The starting design is a 121-residue nanobody that the modelling cannot place on its target with any confidence. That target is the protein with UniProt accession Q9C0Y8. All structures and binding effects described here are computed predictions rather than laboratory measurements.

Target sequence: MSASHPGILHEYTERLVAFELVGKSNVTLTSNVTRSLLLFVGGLGDGLLTVPYVQELVNPLDEIGWSIVQVQTQSSYIGWGTGSLKRDDEDLHKAVDYFLHIGGADFSTRKIVLMGHSTGSQNVLYYLTQSILPNYLIAGIAQAPVSDREAAYQFNGKEKTKELVDWVKAEYLDKGLGNDVLPRSKVENFFGEVPTSANRCIDLTDVRGNDDFFSSDLSADDFAKTFGNLKEISGSTAHSQLILLMSERDEFVSPSTDKAQLLNRFRESIRPTTSNSSLSGIIPGATHNVGPKSSPEALKWLINQLITALRSFIDQ

Starting nanobody: EVQLVESGGGLVQPGGSLRLSCAASGFTFDSYYMAWYRQAPGKGRELVAYISSYGETHYADSVKGRFTISRDNAKNTLYLQMNSLRPEDTAVYYCARGVFTFQRGSEYDYWGQGTLVTVSS

Co-folded model of the target and the binder:
Amino acid sequence: MSASHPGILHEYTERLVAFELVGKSNVTLTSNVTRSLLLFVGGLGDGLLTVPYVQELVNPLDEIGWSIVQVQTQSSYIGWGTGSLKRDDEDLHKAVDYFLHIGGADFSTRKIVLMGHSTGSQNVLYYLTQSILPNYLIAGIAQAPVSDREAAYQFNGKEKTKELVDWVKAEYLDKGLGNDVLPRSKVENFFGEVPTSANRCIDLTDVRGNDDFFSSDLSADDFAKTFGNLKEISGSTAHSQLILLMSERDEFVSPSTDKAQLLNRFRESIRPTTSNSSLSGIIPGATHNVGPKSSPEALKWLINQLITALRSFIDQ
Amino acid sequence: EVQLVESGGGLVQPGGSLRLSCAASGFTFDSYYMAWYRQAPGKGRELVAYISSYGETHYADSVKGRFTISRDNAKNTLYLQMNSLRPEDTAVYYCARGVFTFQRGSEYDYWGQGTLVTVSS
Repeated sequence: MSASHPGILHEYTERLVAFELVGKSNVTLTSNVTRSLLLFVGGLGDGLLTVPYVQELVNPLDEIGWSIVQVQTQSSYIGWGTGSLKRDDEDLHKAVDYFLHIGGADFSTRKIVLMGHSTGSQNVLYYLTQSILPNYLIAGIAQAPVSDREAAYQFNGKEKTKELVDWVKAEYLDKGLGNDVLPRSKVENFFGEVPTSANRCIDLTDVRGNDDFFSSDLSADDFAKTFGNLKEISGSTAHSQLILLMSERDEFVSPSTDKAQLLNRFRESIRPTTSNSSLSGIIPGATHNVGPKSSPEALKWLINQLITALRSFIDQ
Repeated sequence: EVQLVESGGGLVQPGGSLRLSCAASGFTFDSYYMAWYRQAPGKGRELVAYISSYGETHYADSVKGRFTISRDNAKNTLYLQMNSLRPEDTAVYYCARGVFTFQRGSEYDYWGQGTLVTVSS
């Protein structure tokens, strides 16, 4: 069903846009310089309006003075196959910088929460661990922080995935061809029709590849390098919160994985410990993207958790 | 060129057993995961079971413990052993070829024509 969505399309850097959905109040980030935002980044293949719950967040957030903003990066839609978390992070910093300055905003009152779905969860964790944090970014939210490598193991087989990795290293990386696009016939069982570089393939499929933050077979030492390495906010005594929201019925996670145990392992690794939010949890009855196949309570639970978090930031 | 041909359906009494086969051709069978779906009269298609190229299996709750999915990569054949059949198992059963992608997860790009299983007393 086609629909119109009222909002403002922001060009936050040349040829990249972010879509601010407008709620019933008609208040926007340009019309109210103290208004705060949830900056949302989707997963692989996502772009504007592709994650079904985003539209459902518009009015709940509006009621508490927040805009939801969907960001397009160079990796949106089919662009991810030749990208990287580093390139995504550069785009996200430009988007954050843009929203700090529009309409004469005063970042001492405007707050930004970075939320990611699926691979967007890797974007959130990367942002919080690889880049100097501005004093206006108060939380990261990772919805469906799932392992791409373990999903490939589940569906394509562990040994077949390792064979792909070994082949790509030997035929591309060892020859200095990391930026070359892999032949489709060799990789379509992982990447479909998406043009995918050798480097991107390794990022997603190799043990400790650059995207490999959430695999259940990683050690406590591995998690210490990521979850244990959240950067402090520059010039502030406050720390960003990290909220982790797993989907109970996530189809990208093996049925044999104990999600509660895995979530606890992530949370126990978070440093500083003050960034370990008690609002983290498992969304009951939710599919990967909390879509229509989810139980009816899944979306309500997600909305309630987000509103609880955002209200707590208003009172600060 | 990709072909999936199911066989082994028929009429069976409650509590009985059937074994379905799916002959695959036109692709490298051992590179793909495979699934059985079923469609009861007046209902949509539902997953029964899937099996990875390396033998990892998943079952719908309604058939767990009664049905067994298996594959013979040397013969390019997928199987479904159905035991303790119930009237609610009556459906057309479809063989499907799975394609995994990181962005969409599991999808099925080719389907057989189906084989009818009727469970009635």

Residues are numbered sequentially along each chain, not by an antibody scheme. Each mutant is made from, and compared with, the best design so far, called the parent.

## Y54H, F100L and G105N

Would Y54H in CDR2, with F100L and G105N in CDR3, disrupt binding to the target? Yes, predicted binding suffers.

The swaps shrink two aromatic side chains and replace a flexible glycine. Neither parent nor mutant has a reliable pose, so contacts cannot explain the loss, and no single swap can be blamed. The starting design remains the parent.

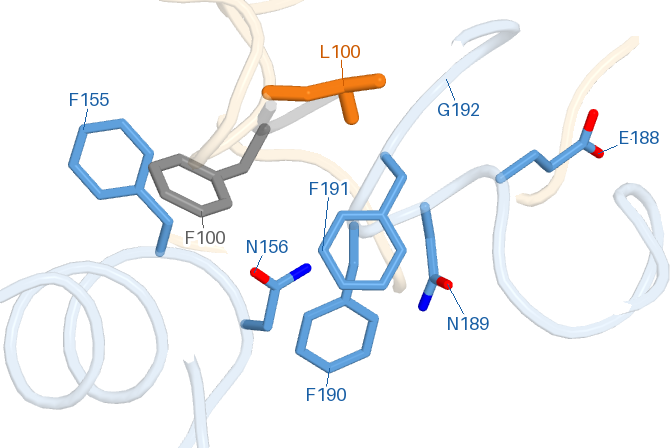
F100L, with the old side chain in gray, the new one in orange and target residues, including Phe155, Asn189 and Phe190, in blue. Only one of the repeated predictions is pictured each time, with dashes for its possible hydrogen bonds; the text goes by what most predictions agree on, which may be fewer bonds.

## T101G, F102R and Q103M

What do T101G, F102R and Q103M do to the interaction with the target? They are predicted to loosen it.

This stretch of CDR3 gains flexibility and a positive charge while losing an aromatic ring and an amide. Any of these could matter, but with placement still uncertain the cause stays open. The swaps are dropped.

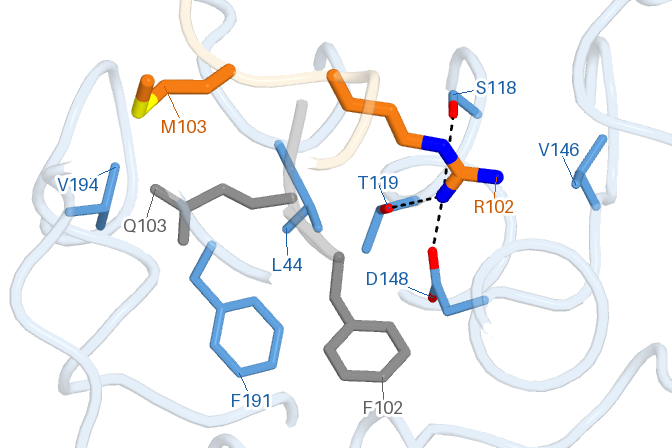
F102R and Q103M near target Leu44, Asp148 and Phe191, with the old binder laid onto the new pose.

## S31D, H58Y and T101S

Briefly, how do S31D, H58Y and T101S affect binding? They improve it in the model.

A credible pose now appears. Asp31 in CDR1 forms a salt bridge with target Lys160, and Ser101 in CDR3 rests against target Phe191, while Tyr58 in CDR2 makes no consistent contact. The charge pair is a plausible contributor, though the three swaps cannot be separated. This mutant becomes the parent.

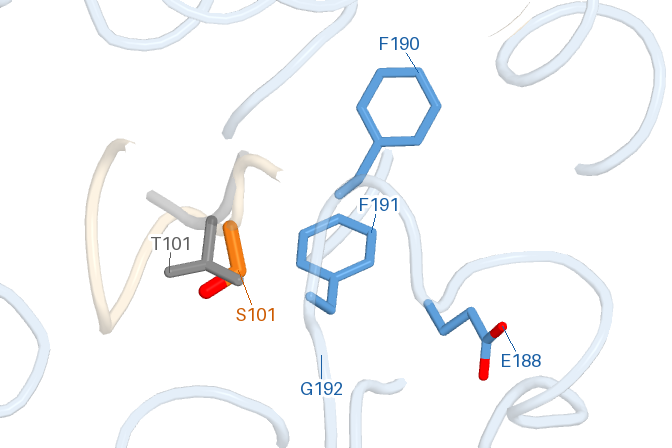
T101S beside target Glu188, Phe190, Phe191 and Gly192.

## F100M

How would you characterise the impact of F100M on the bound state? The modelled bound state is strongly destabilised.

In the parent, Phe100 of CDR3 lies against target Ala151, Phe155 and Phe252. With methionine there, the nanobody loses its well-defined pose. Both residues are hydrophobic, which suggests that this patch needs the broad, rigid face of a ring. Phe100 stays.

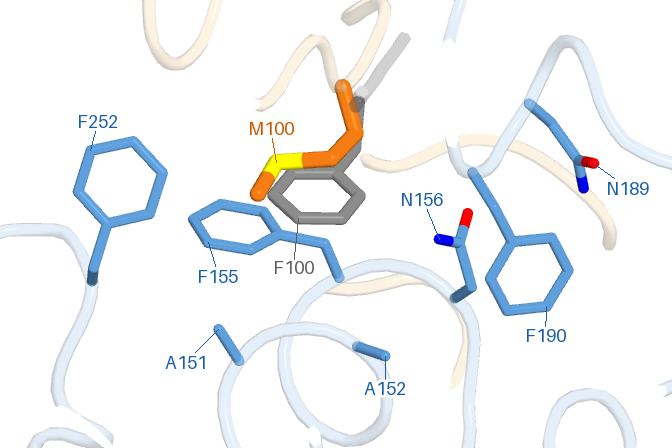
F100M among target residues including Ala151, Ala152, Phe155 and Phe252.

## S53K

How should the S53K mutant be ranked against the parent? Far below it in predicted binding.

Ser53 in CDR2 only grazes target Asn156, yet the lysine mutant cannot be placed reliably. A long, positive side chain may be unwelcome near target Lys160, although the serine's slight contact does not itself explain so large a loss. The parent is kept.

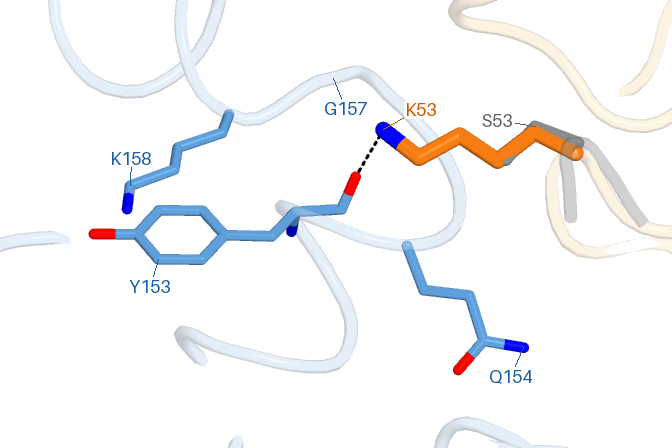
S53K near target Tyr153, Gln154, Gly157 and Lys158, with the old binder laid onto the new pose.

## D31K

Would D31K be a step backward for this binder? Yes, computed binding worsens.

The swap removes the acidic partner of target Lys160 and puts a like charge in its place, and the pose becomes uncertain. Lost attraction, perhaps with added repulsion, is the likely reason. Asp31 is retained.

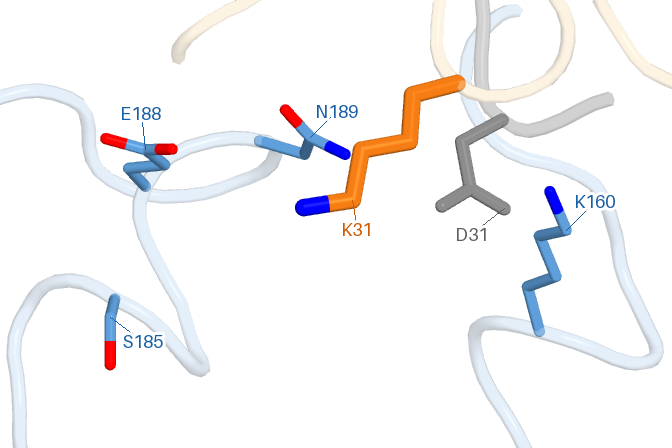
D31K with target Lys160, Ser185, Glu188 and Asn189.

## Y54G

Would Y54G disrupt binding to the target? No, it is predicted to enhance binding.

Tyr54 in CDR2 lies against target Tyr153, Gln154 and Gly157 and hydrogen-bonds to the Tyr153 backbone. Glycine merely brushes target Asn156, Gly157 and Lys160, but the binder's Ser52 now reaches target Phe155. Glycine may let the loop settle in a way that outweighs the lost contacts. Y54G is carried forward.

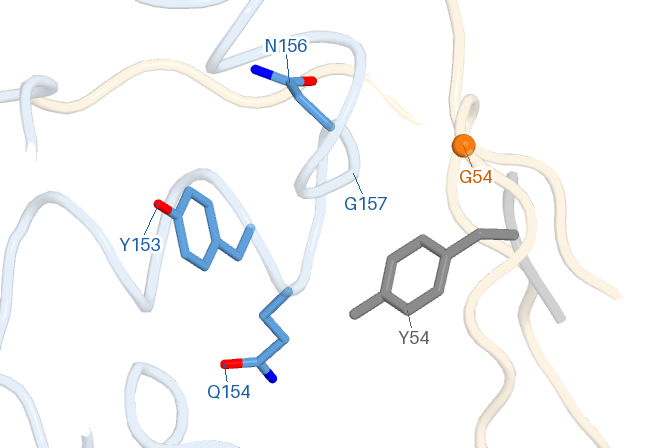
Y54G beside target Tyr153, Gln154, Asn156 and Gly157.

## F102H

What does F102H do to the interaction? It loosens the modelled interaction greatly.

Phe102 in CDR3 occupies a largely hydrophobic pocket formed by target Leu44, Trp80, Asp148, Ala152, Phe190, Phe191, Leu204 and Thr205, and shares a backbone hydrogen bond with Phe190. Histidine keeps only Leu44 and Asp148, probably because its ring is too polar for the site. New contacts elsewhere, including a salt bridge from binder Arg104 to target Glu193, do not compensate. The swap is discarded.

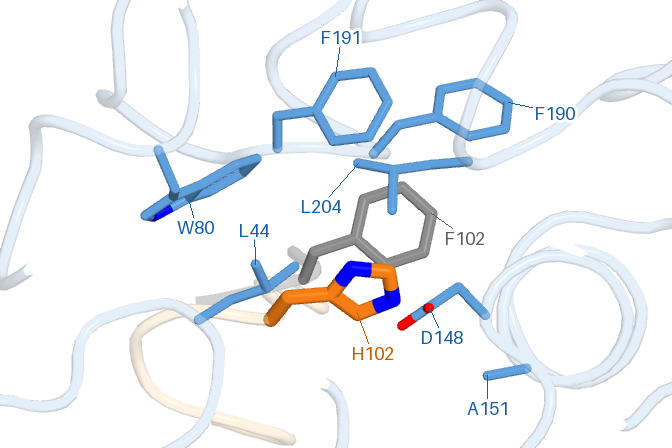
F102H among target residues including Leu44, Trp80, Asp148, Phe191 and Leu204.

## F100M with Gly54

Briefly, what of F100M and binding, now that the parent carries Gly54? The prediction is that it impairs binding.

Methionine keeps target Ala151 and Phe155, loses Ala152 and Phe252, and picks up Phe190 and a backbone hydrogen bond with Asn189. Binder Tyr32 gains contacts with target Glu188 and Asn189, but Ser52 leaves target Phe155 and Phe102 loses its backbone bond. The interface appears to shift into a poorer arrangement, and the parent stands.

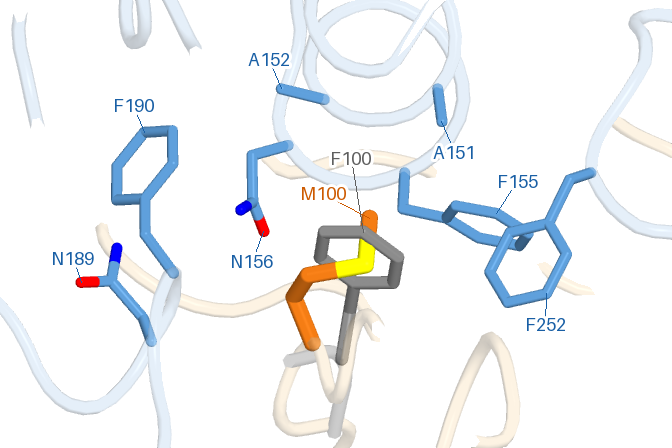
F100M with target residues including Ala151, Phe155, Asn189 and Phe190.

## F102L

How would you characterise the impact of F102L on the bound state? The computed bound state is stabilised.

Leucine touches fewer residues than phenylalanine, but it keeps target Asp148, Phe191 and Leu204 and the backbone bond with Phe190. Binder Gly54 gains a backbone hydrogen bond with target Asn156, and Gln103 trades target Val194 for Leu44. Set beside the histidine result, this suggests that the pocket needs a nonpolar side chain, and that a smaller one lets the loops sit better. This mutant is the new parent.

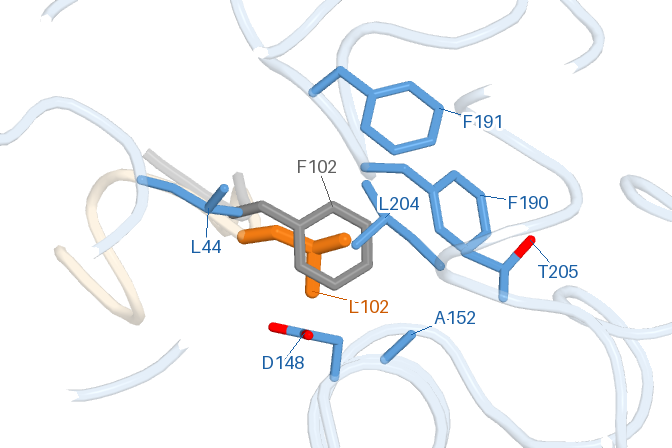
F102L among target residues including Asp148, Phe190, Phe191 and Leu204.

## F100M with Leu102

How should F100M be ranked against the parent that carries Leu102? Its predicted binding falls far below the parent's.

Phe100 contacts target Ala151, Ala152 and Phe155, whereas methionine holds only Phe155. Binder Tyr33 also leaves Phe155, and Tyr50 loses its hydrogen bond to target Gln154. New polar contacts from binder Asp31, Ser52 and Ser53 do not make up the difference. Methionine has now fared worse in three parents, which strengthens the case for the ring, and Phe100 stays.

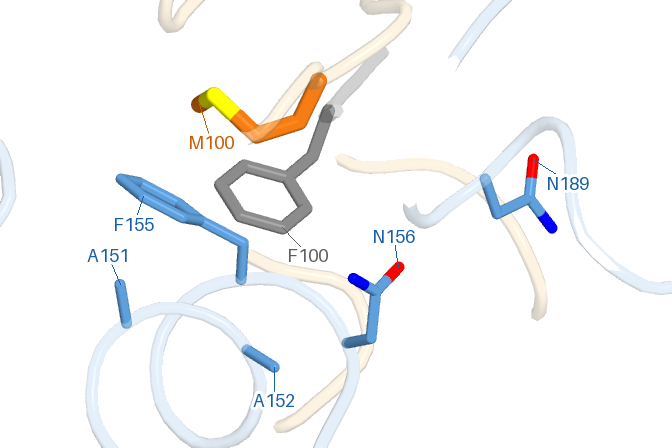
F100M beside target Ala151, Ala152, Phe155, Asn156 and Asn189.

## S52F, S53E and G54W

Would S52F, S53E and G54W together be a step backward? No, in predicted binding it is more like standing still.

In CDR2, Phe52 adds target Gln154 to the existing Phe155 contact, Glu53 forms a salt bridge with target Lys160, and Trp54 leans on target Asn156 and Gly157. In exchange, the hydrogen bonds from Ser53 and Gly54 to the target backbone disappear, as do hydrogen bonds made by binder Asp30, Asp31 and Tyr50. Gains and losses seem to cancel, and the parent is kept.

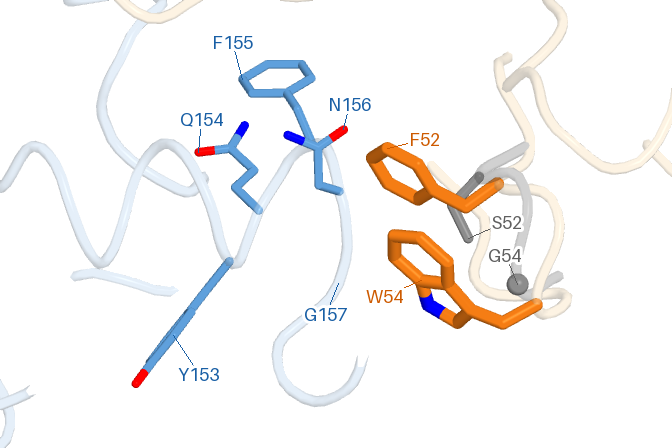
G54W and S52F along target Tyr153 to Gly157, with the old binder laid onto the new pose.

## D30W

Would D30W disrupt binding to the target? No, modelled binding looks undisturbed.

Position 30 in CDR1 hydrogen-bonds to target Lys160 through its backbone, both as aspartate and as tryptophan. That probably explains why such different side chains perform alike. The swap is not adopted.

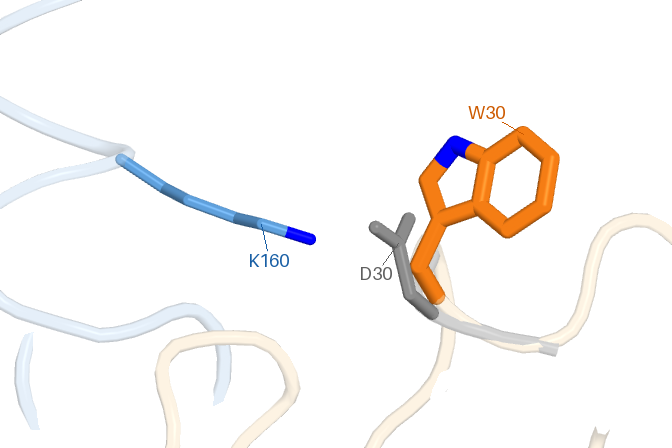
D30W beside target Lys160.

## S52H

What does S52H do to the interaction with the target? It is expected to loosen it.

Ser52 sits against target Phe155, while histidine meets Gly157 instead. Neighbouring Ser53 loses its hydrogen bonds to the backbone of target Phe155 and Asn156, and Asp30 loses its bond to target Lys160, although Asp31 regains that salt bridge. Size alone is an unlikely explanation, since phenylalanine is tolerated here within a triple swap. Losing touch with Phe155 may matter more. Ser52 stays.

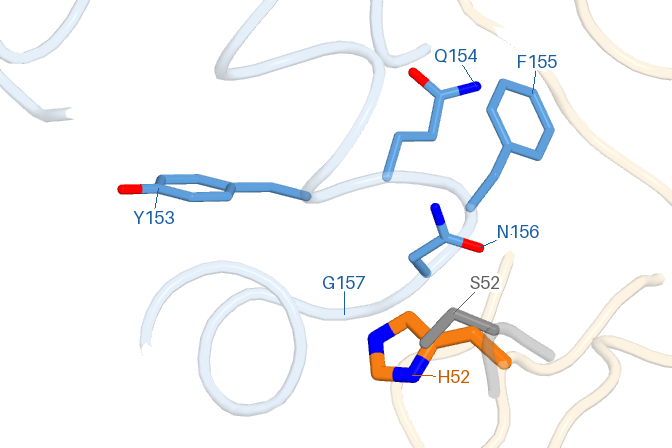
S52H with target residues including Gln154, Phe155, Asn156 and Gly157.

## What the target wants

The best design is the F102L mutant, which differs from the start by S31D, Y54G, H58Y, T101S and F102L. It ranks far above the start in predicted binding, and its interface is modelled with moderate confidence.

Final sequence: EVQLVESGGGLVQPGGSLRLSCAASGFTFDDYYMAWYRQAPGKGRELVAYISSGGETYYADSVKGRFTISRDNAKNTLYLQMNSLRPEDTAVYYCARGVFSLQRGSEYDYWGQGTLVTVSS

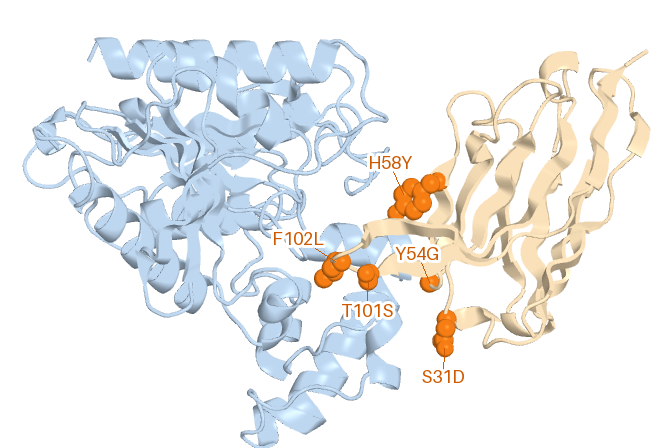
The whole final complex, with the target in pale blue, the binder in pale orange and the side chains that differ from the start as orange spheres.

In CDR3, the predictions favor two hydrophobic anchors: an aromatic ring at position 100 against target Ala151, Ala152 and Phe155, and a leucine at 102 against target Phe191 and Leu204. Beside them, Ser101 touches target Phe191, and Gln103 hydrogen-bonds to target Gly45 and Trp80.

Target Phe155 is a hub, also met by binder Tyr33, Tyr50, Ser52 and Ser106. Small residues at 52 to 54 suit this region, with Ser53 and Gly54 bonding to the target backbone, and the bulkier trio brings no predicted gain. Tyr58 ends up against target Gln154 and Pro255. In CDR1, position 30 tolerates a large change, while 31 prefers aspartate to lysine, even though its contact in the final model is a backbone hydrogen bond to target Asn189.

The predictions argue against lysine at 31 or 53, histidine at 52 or 102, and methionine in place of the ring at 100.